The surface covered by the nanobody lay across several strands, neighbouring helices and loops of a PemK-like, MazF-like toxin from a type II toxin-antitoxin system of Acetobacteraceae. It combined aromatic and aliphatic side chains with several arginines. All structures and binding outcomes were predicted, not measured.

Target sequence: MRAVFEPGTVLHYPYLWHWQDAQGETEGRKDRPVAVAVLFVGRDGQDYVLLLPLTTQKPAEGRQAIEIPATEKPRAALDQNRSQWLMLDEYNLDPVKGSYYLRQSAVTGQFSKAFMQTVLEQFRSLFPQARRVARHP

Starting nanobody: QVQLVESGGGMVQPGGSLRLSCAASGFTFSDYDMSWVRRAPGKGPEWVSYIMHLGDLKLYADSVKGRFTISRDNAKNTLYLQMNSLKPEDTALYYCARHDKDGGRPLYWGQGTQVTVSS

Structure prediction before any mutation:
């Protein structure tokens, strides 16, 4: 189970945006591509993932994102004819085992290690300020 | 009232070590991510290290990675920063800071503890 959700894994996921969570929504409105940024072991001994959302909408001014290089899109089964961004300033937090939302069958691919190194370097500098939506009770 | 009280600062020679502590009260410590932030003379705040409430996910600024270690003891409501191989550029006022439950910039800071590294 843990190896399936290594950093760089791309999957369809009912991502809940921070603004939706702030308005009291508890379910994502639709599945969208997300990337696993971090996999770690919690104090309860369970594996958790930090998931970053992909979007085809150009991020608003002030938002932190990285545009997906064209060469990475086939690796993640993304539409090669559309610009896409990986958002770096918010994430969903979800346990790997027993998650209602996280499914192995929804994995579509994986970004290259080189691209993920760039992503993680930028994400780590932003992470202390990034917004979190917890998808577990 | 949320309170964060730092201690353990002092004067030390280059290459030395110090261990900072932050005593937390007025909230459920184990529910919150915590950071250390420092402010060198004449400079703005610089994030130093972060520890997640759920586990041992720990992050460090590049300038301290390999030399500083953040930890927490939830039973004692205490955050720690072990600082080894100290350099003059580590001279700063060090603050313990609590993040909000939905992340973002930390909202509560302590008064800070002074660390001075000089020959």
């Amino acid at each position: 189970m843990r190896a399936v959700f290594e950093p760089g894994t791309v999957l369809h996921y009912p991502y809940l945006w921070h603004w939706q969570d702030a308005q009291g929504e508890t379910e994502g409105r639709k599945d969208r591509p997300v990337a696993v940024a971090v996999l770690f072991v919690g104090r309860d001994g369970q594996d958790y993932v930090l998931l970053l959302p992909l979007t085809t909408q150009k991020p608003a001014e002030g938002r932190q994102a990285i545009e997906i290089p064209a060469t990475e899109k086939p690796r993640a089964a993304l539409d090669q004819n559309r610009s896409q961004w990986l958002m770096l300033d918010e994430y969903n937090l979800d346990p790997v085992k027993g998650s209602y939302y996280l499914r192995q069958s929804a994995v579509t691919g994986q970004f290259s290690k080189a691209f993920m190194q760039t992503v993680l370097e930028q994400f780590r500098s932003l992470f202390p300020q990034a917004r979190r939506v917890a998808r577990h009770p | 009232q949320v309170q964060l009280v730092e201690s353990g600062g002092g004067m030390v020679q280059p290459g030395g070590s110090l261990r900072l502590s932050c005593a937390a009260s007025g909230f459920t410590f184990s529910d919150y991510d915590m950071s250390w932030v420092r402010r060198a003379p004449g400079k703005g705040p610089e994030w130093v290290s972060y520890i997640m409430h759920l586990g041992d996910l720990k992050l460090y600024a590049d300038s301290v990675k390999g030399r500083f270690t953040i930890s927490r003891d939830n039973a004692k409501n205490t955050l720690y920063l072990q600082m080894n191989s100290l350099k003059p550029e580590d001279t700063a006022l060090y603050y313990c800071a609590r993040h909000d439950k939905d992340g973002g910039r930390p909202l509560y800071w302590g008064q800070g503890t002074q660390v001075t590294v000089s020959s």

Residues were numbered sequentially along each chain, not by an antibody scheme. The binder's CDR2 lay against target Phe40, Arg43 and Phe127, while CDR3 followed the target from Pro128 to Arg132. Each variant was made from the running best, initially the starting nanobody, and compared with it.

The first variant carried methionine in place of Leu54 in CDR2 and alanine in place of Gly104 in CDR3. Leu54 had rested against target Phe40, Tyr48 and Leu93 and shared a backbone hydrogen bond with Arg43; Gly104 had bonded to the backbone of target Ala130. This variant was predicted to bind worse. It could not be placed reliably on the target, and neither substitution could be blamed individually.

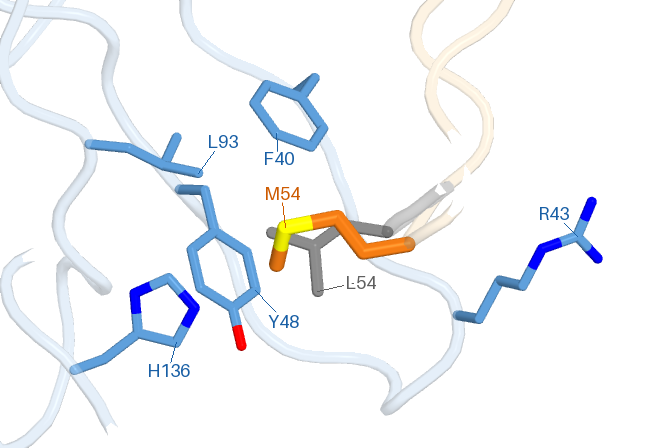
Methionine (orange) in place of Leu54 (gray), with target Phe40, Arg43, Tyr48 and Leu93 in blue. Only one of the repeated predictions is pictured each time, with dashes for its possible hydrogen bonds; the discussion ignores those that don't recur across predictions.

The same contacts were involved with aspartate in place of Leu54 and methionine in place of Gly104. Modelled binding deteriorated sharply. No dependable pose emerged, but a charge among hydrophobic residues, bulk beside the target backbone, or both might have been responsible.

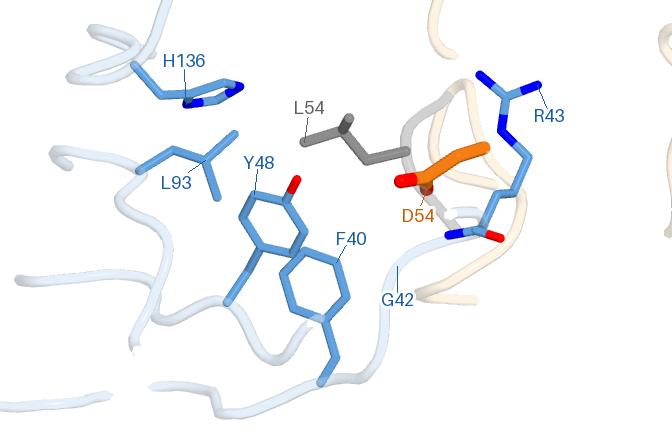
Aspartate in place of Leu54, overlaid on the earlier pose beside target Phe40, Arg43, Tyr48 and Leu93.

Tyrosine in place of Leu59 in CDR2 was combined with phenylalanine in place of Asp102 in CDR3. Leu59 had touched target Arg124 and Phe127, while Asp102 had formed a hydrogen bond with target His18, a salt bridge with Arg131 and a backbone bond with Arg132. The pair was expected to weaken binding greatly. Its geometry was uncertain; loss of the carboxylate was a plausible cause, although the tyrosine could also have contributed.

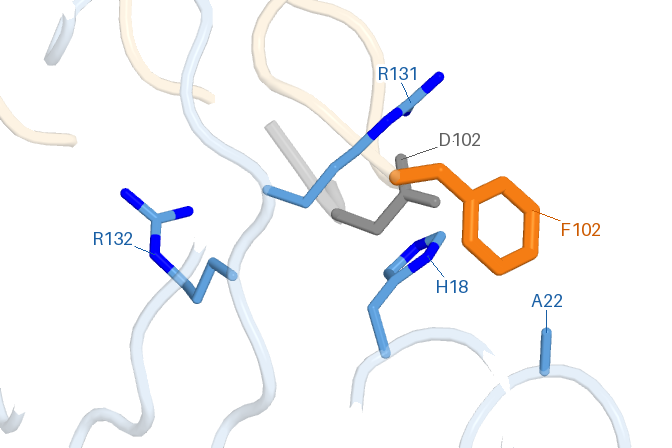
Phenylalanine in place of Asp102, near target His18, Arg131 and Arg132.

Isoleucine in place of Leu54 altered only the side chain facing target Phe40, Tyr48 and Leu93. With this substitution, computed binding stayed about level. The isomer kept the same packing and the backbone bond to target Arg43, suggesting that either branching pattern fitted. It was not carried forward.

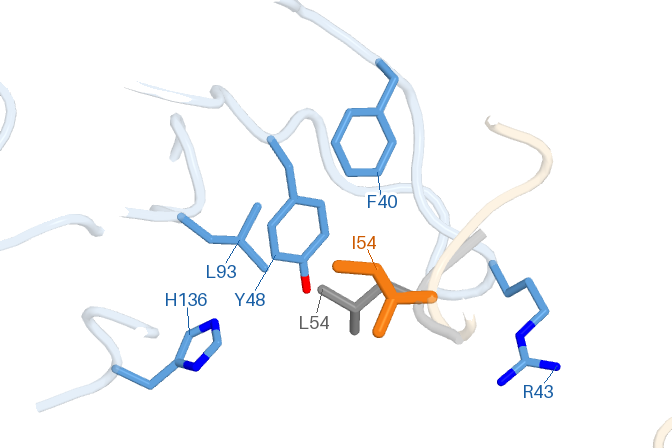
Isoleucine in place of Leu54, beside target Phe40, Arg43, Tyr48 and Leu93.

Glutamine in place of Gly103 added a side chain where the CDR3 backbone had hydrogen-bonded to target Arg131. In silico, affinity declined relative to the running best. The new contacts could not be assigned with confidence, but the loop may have needed glycine's small size or conformational freedom.

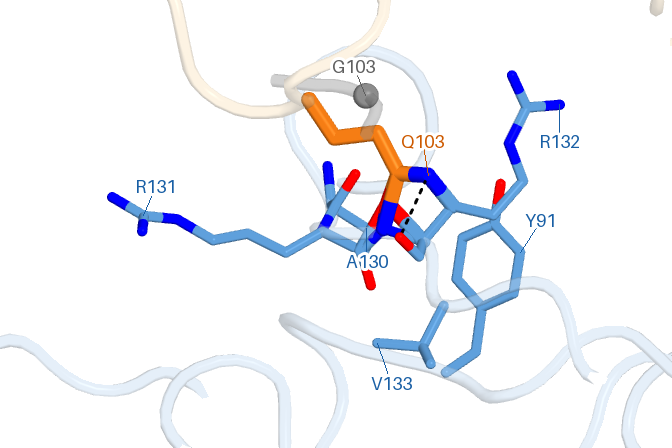
Glutamine in place of Gly103, near target Tyr91, Ala130, Arg131 and Arg132.

Serine in place of Gly55 in CDR2 came with proline in place of Arg105 in CDR3. Gly55 had only grazed target Val41, Gly42 and Arg43, and Arg105 had leaned on target Gln129. The variant was predicted to bind better and became the running best. Ser55 met target Phe40 and made a backbone hydrogen bond to Arg43, whereas Pro105 made little contact. Binder Asp56 gained a salt bridge with target Arg43, and binder Leu59 and Asp102 settled against target Pro128 and His18, respectively. A closer CDR2 fit or a stiffer CDR3 could each have helped.

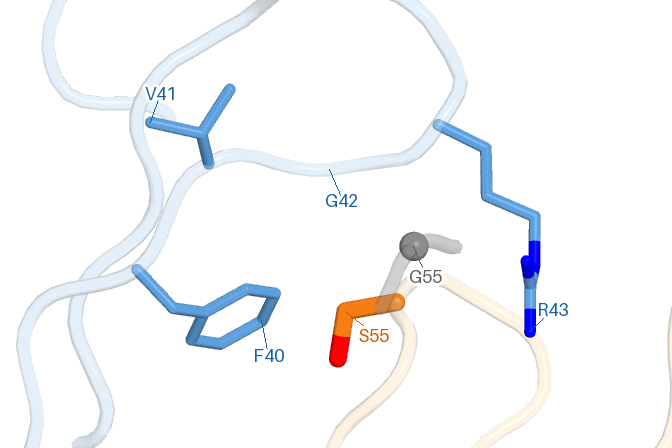
Serine in place of Gly55, alongside target Phe40, Val41, Gly42 and Arg43.

On this background, aspartate in place of Leu54 was tested alone, where leucine now touched target Phe40 and Tyr48 and retained its backbone bond to Arg43. Predicted binding deteriorated severely. Although no trustworthy pose was obtained, the result suggested that this hydrophobic patch could not compensate for stripping water from a carboxylate.

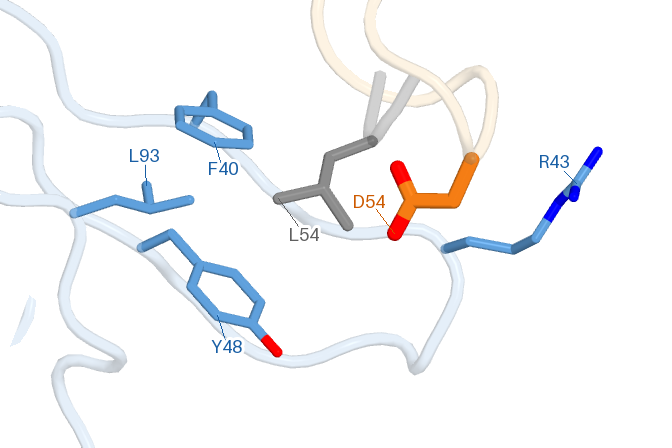
Aspartate in place of Leu54, with target Phe40, Arg43, Tyr48 and Leu93.

Isoleucine in place of Leu54 then returned to the position facing target Phe40 and Tyr48, now accompanied by Ser55 and Pro105. It was expected to improve binding and was retained. Its own contacts matched those of leucine, but binder Met52 gained packing against target Leu93, as did framework Arg72 against target Arg43. Since the substitution had earlier been neutral, its benefit seemed to depend on context, perhaps through a small adjustment of CDR2.

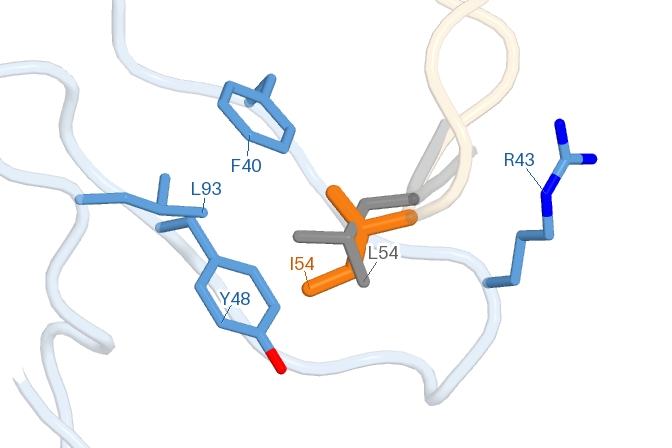
Isoleucine in place of Leu54, among target Phe40, Arg43, Tyr48 and Leu93.

Phenylalanine in place of His53 changed a CDR2 residue whose contact had been a backbone hydrogen bond to target Arg43. Once it was introduced, computed binding went up, and this variant became the running best. Phe53 kept the bond and laid its ring against target Leu93 and Arg132. A nonpolar aromatic face probably suited both the leucine and the long, flat-ended arginine side chain.

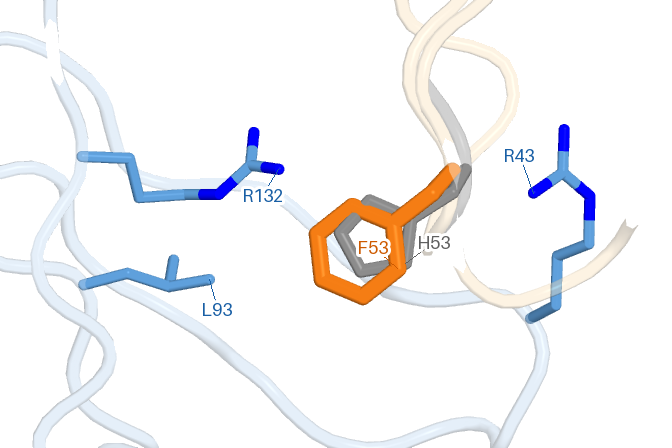
Phenylalanine in place of His53, beside target Arg43, Leu93 and Arg132.

The next variant had methionine in place of Phe53 and asparagine in place of Asp102, changing the ring on target Leu93 and Arg132 and the acid engaging His18 and Arg131. Its modelled affinity fell below that of the running best. Both positions kept only their backbone bonds, although binder Asp62 gained a salt bridge with target Arg124. Either set of lost side-chain contacts might have explained the decline.

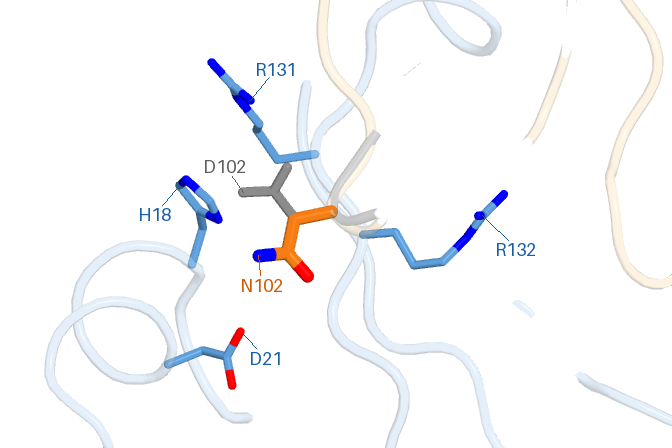
Asparagine in place of Asp102, near target His18, Asp21, Arg131 and Arg132.

Glutamate in place of Phe53 exchanged the ring on target Leu93 and Arg132 for an acid. This variant was predicted to bind worse. Glu53 formed a salt bridge with target Arg132, binder Tyr50 gained a hydrogen bond to that arginine, and Ile54 reached target Leu93. However, the ring's packing disappeared, as did the backbone bond from binder Lys101 to target Arg132. Charge pairing apparently did not repay these losses.

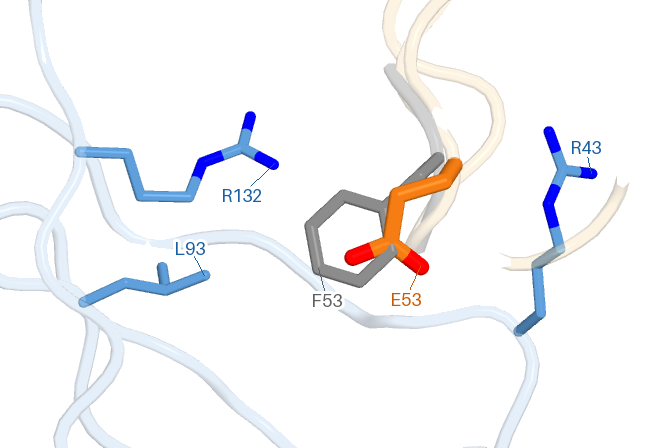
Glutamate in place of Phe53, with target Arg43, Leu93 and Arg132.

Asparagine in place of Ser55 enlarged a residue that had touched target Phe40 and bonded through its backbone to Arg43. Computed binding deteriorated markedly. Both interactions persisted, so the contacts did not explain the result.

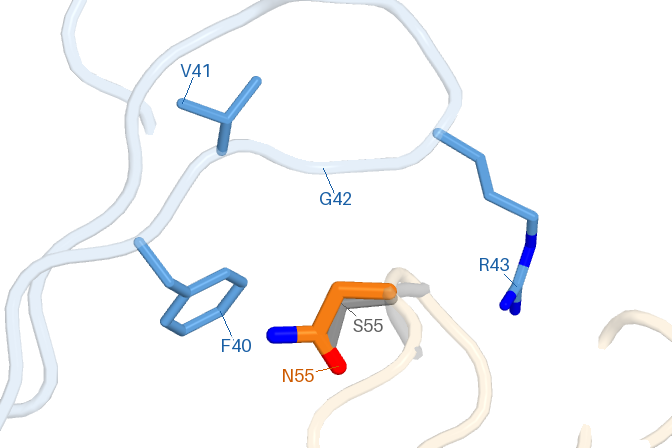
Asparagine in place of Ser55, alongside target Phe40, Val41, Gly42 and Arg43.

Glutamate in place of Gly104 affected the part of CDR3 whose backbone by then paired with target Gln129 and Ala130. The substitution was expected to weaken binding substantially. The variant had no reliable placement, but every variant lacking this glycine had fared poorly, consistent with a close backbone approach that left little room for a side chain.

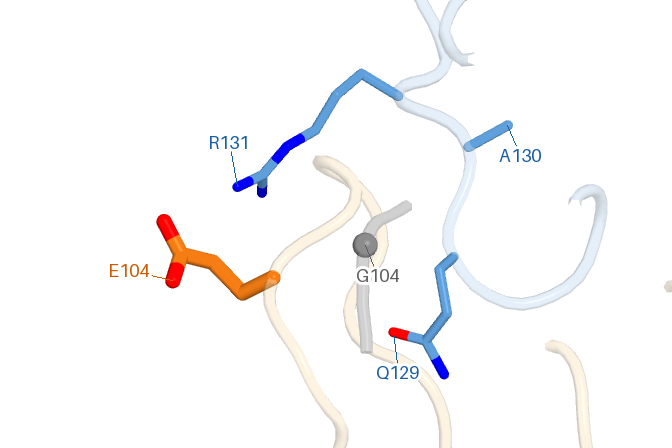
Glutamate in place of Gly104, beside target Gln129, Ala130 and Arg131.

Threonine in place of Asp56 and glutamine in place of Asp102 changed the acids paired with target Arg43 and Arg131, respectively. With both substitutions, predicted binding dropped steeply. Thr56 merely brushed target Val41, and Gln102 kept its backbone bond to target Arg132 but lost His18 and Arg131. The missing salt bridges probably mattered, though their shares could not be separated.

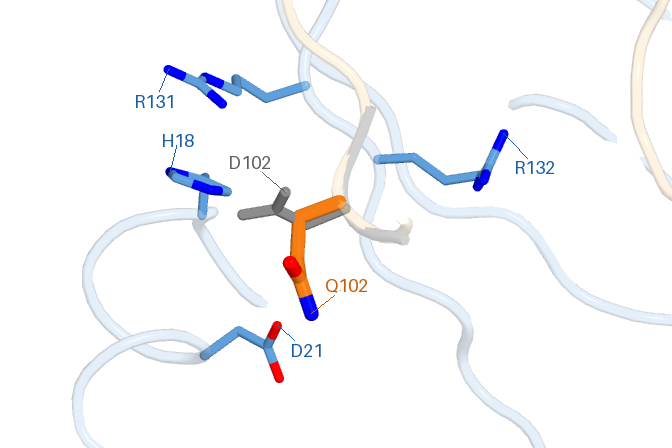
Glutamine in place of Asp102, near target His18, Asp21, Arg131 and Arg132.

Aspartate in place of Leu57 altered a CDR2 side chain that had rested on target Phe127. In silico, affinity declined far below that of the running best. Asp57 lost this contact and scarcely reached target Phe40, presumably because a short, charged group was a poor cover for an aromatic surface.

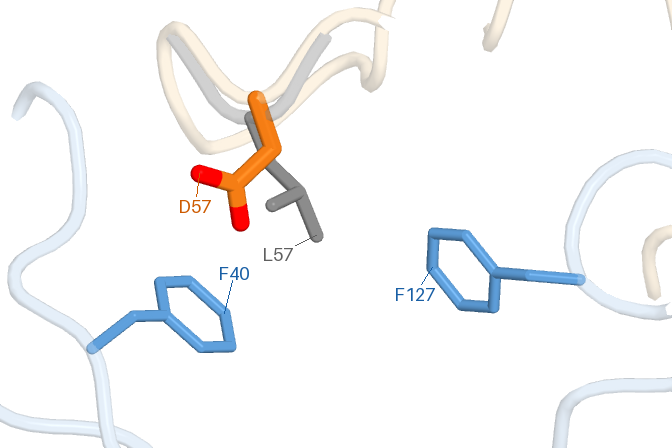
Aspartate in place of Leu57, with target Phe40 and Phe127.

The best design overall carried Phe53, Ile54, Ser55 and Pro105. It was predicted to bind far better than the starting nanobody, with moderate confidence in its modelled interface.

Final sequence: QVQLVESGGGMVQPGGSLRLSCAASGFTFSDYDMSWVRRAPGKGPEWVSYIMFISDLKLYADSVKGRFTISRDNAKNTLYLQMNSLKPEDTALYYCARHDKDGGPPLYWGQGTQVTVSS

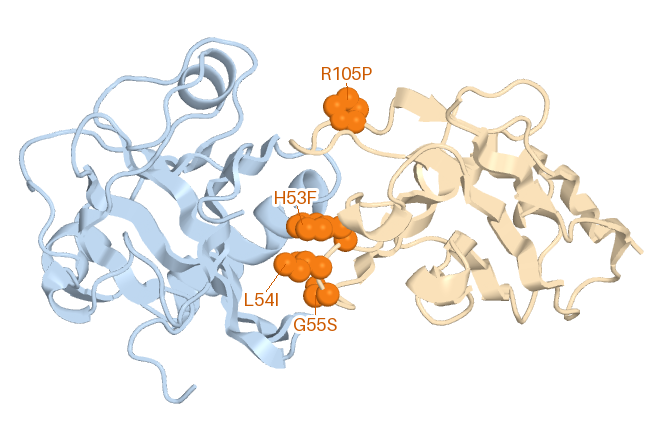
The final complex, with the target in pale blue, the binder in pale orange and side chains differing from the start as orange spheres.

Taken together, the predictions favored a nonpolar CDR2 face over target Phe40, Tyr48, Leu93 and Phe127: phenylalanine at binder position 53, a branched aliphatic residue at 54 and leucine at 57. Serine at 55 was preferred to asparagine, although its advantage over glycine was never separated from that of Pro105. The favored designs also kept aspartates at 56 and 102 opposite target Arg43 and Arg131, a preference inferred only from paired substitutions, and glycines at 103 and 104, where CDR3 followed the target backbone. The predictions argued against added bulk at those glycines and against acids at 53, 54 or 57, despite the target's nearby arginines.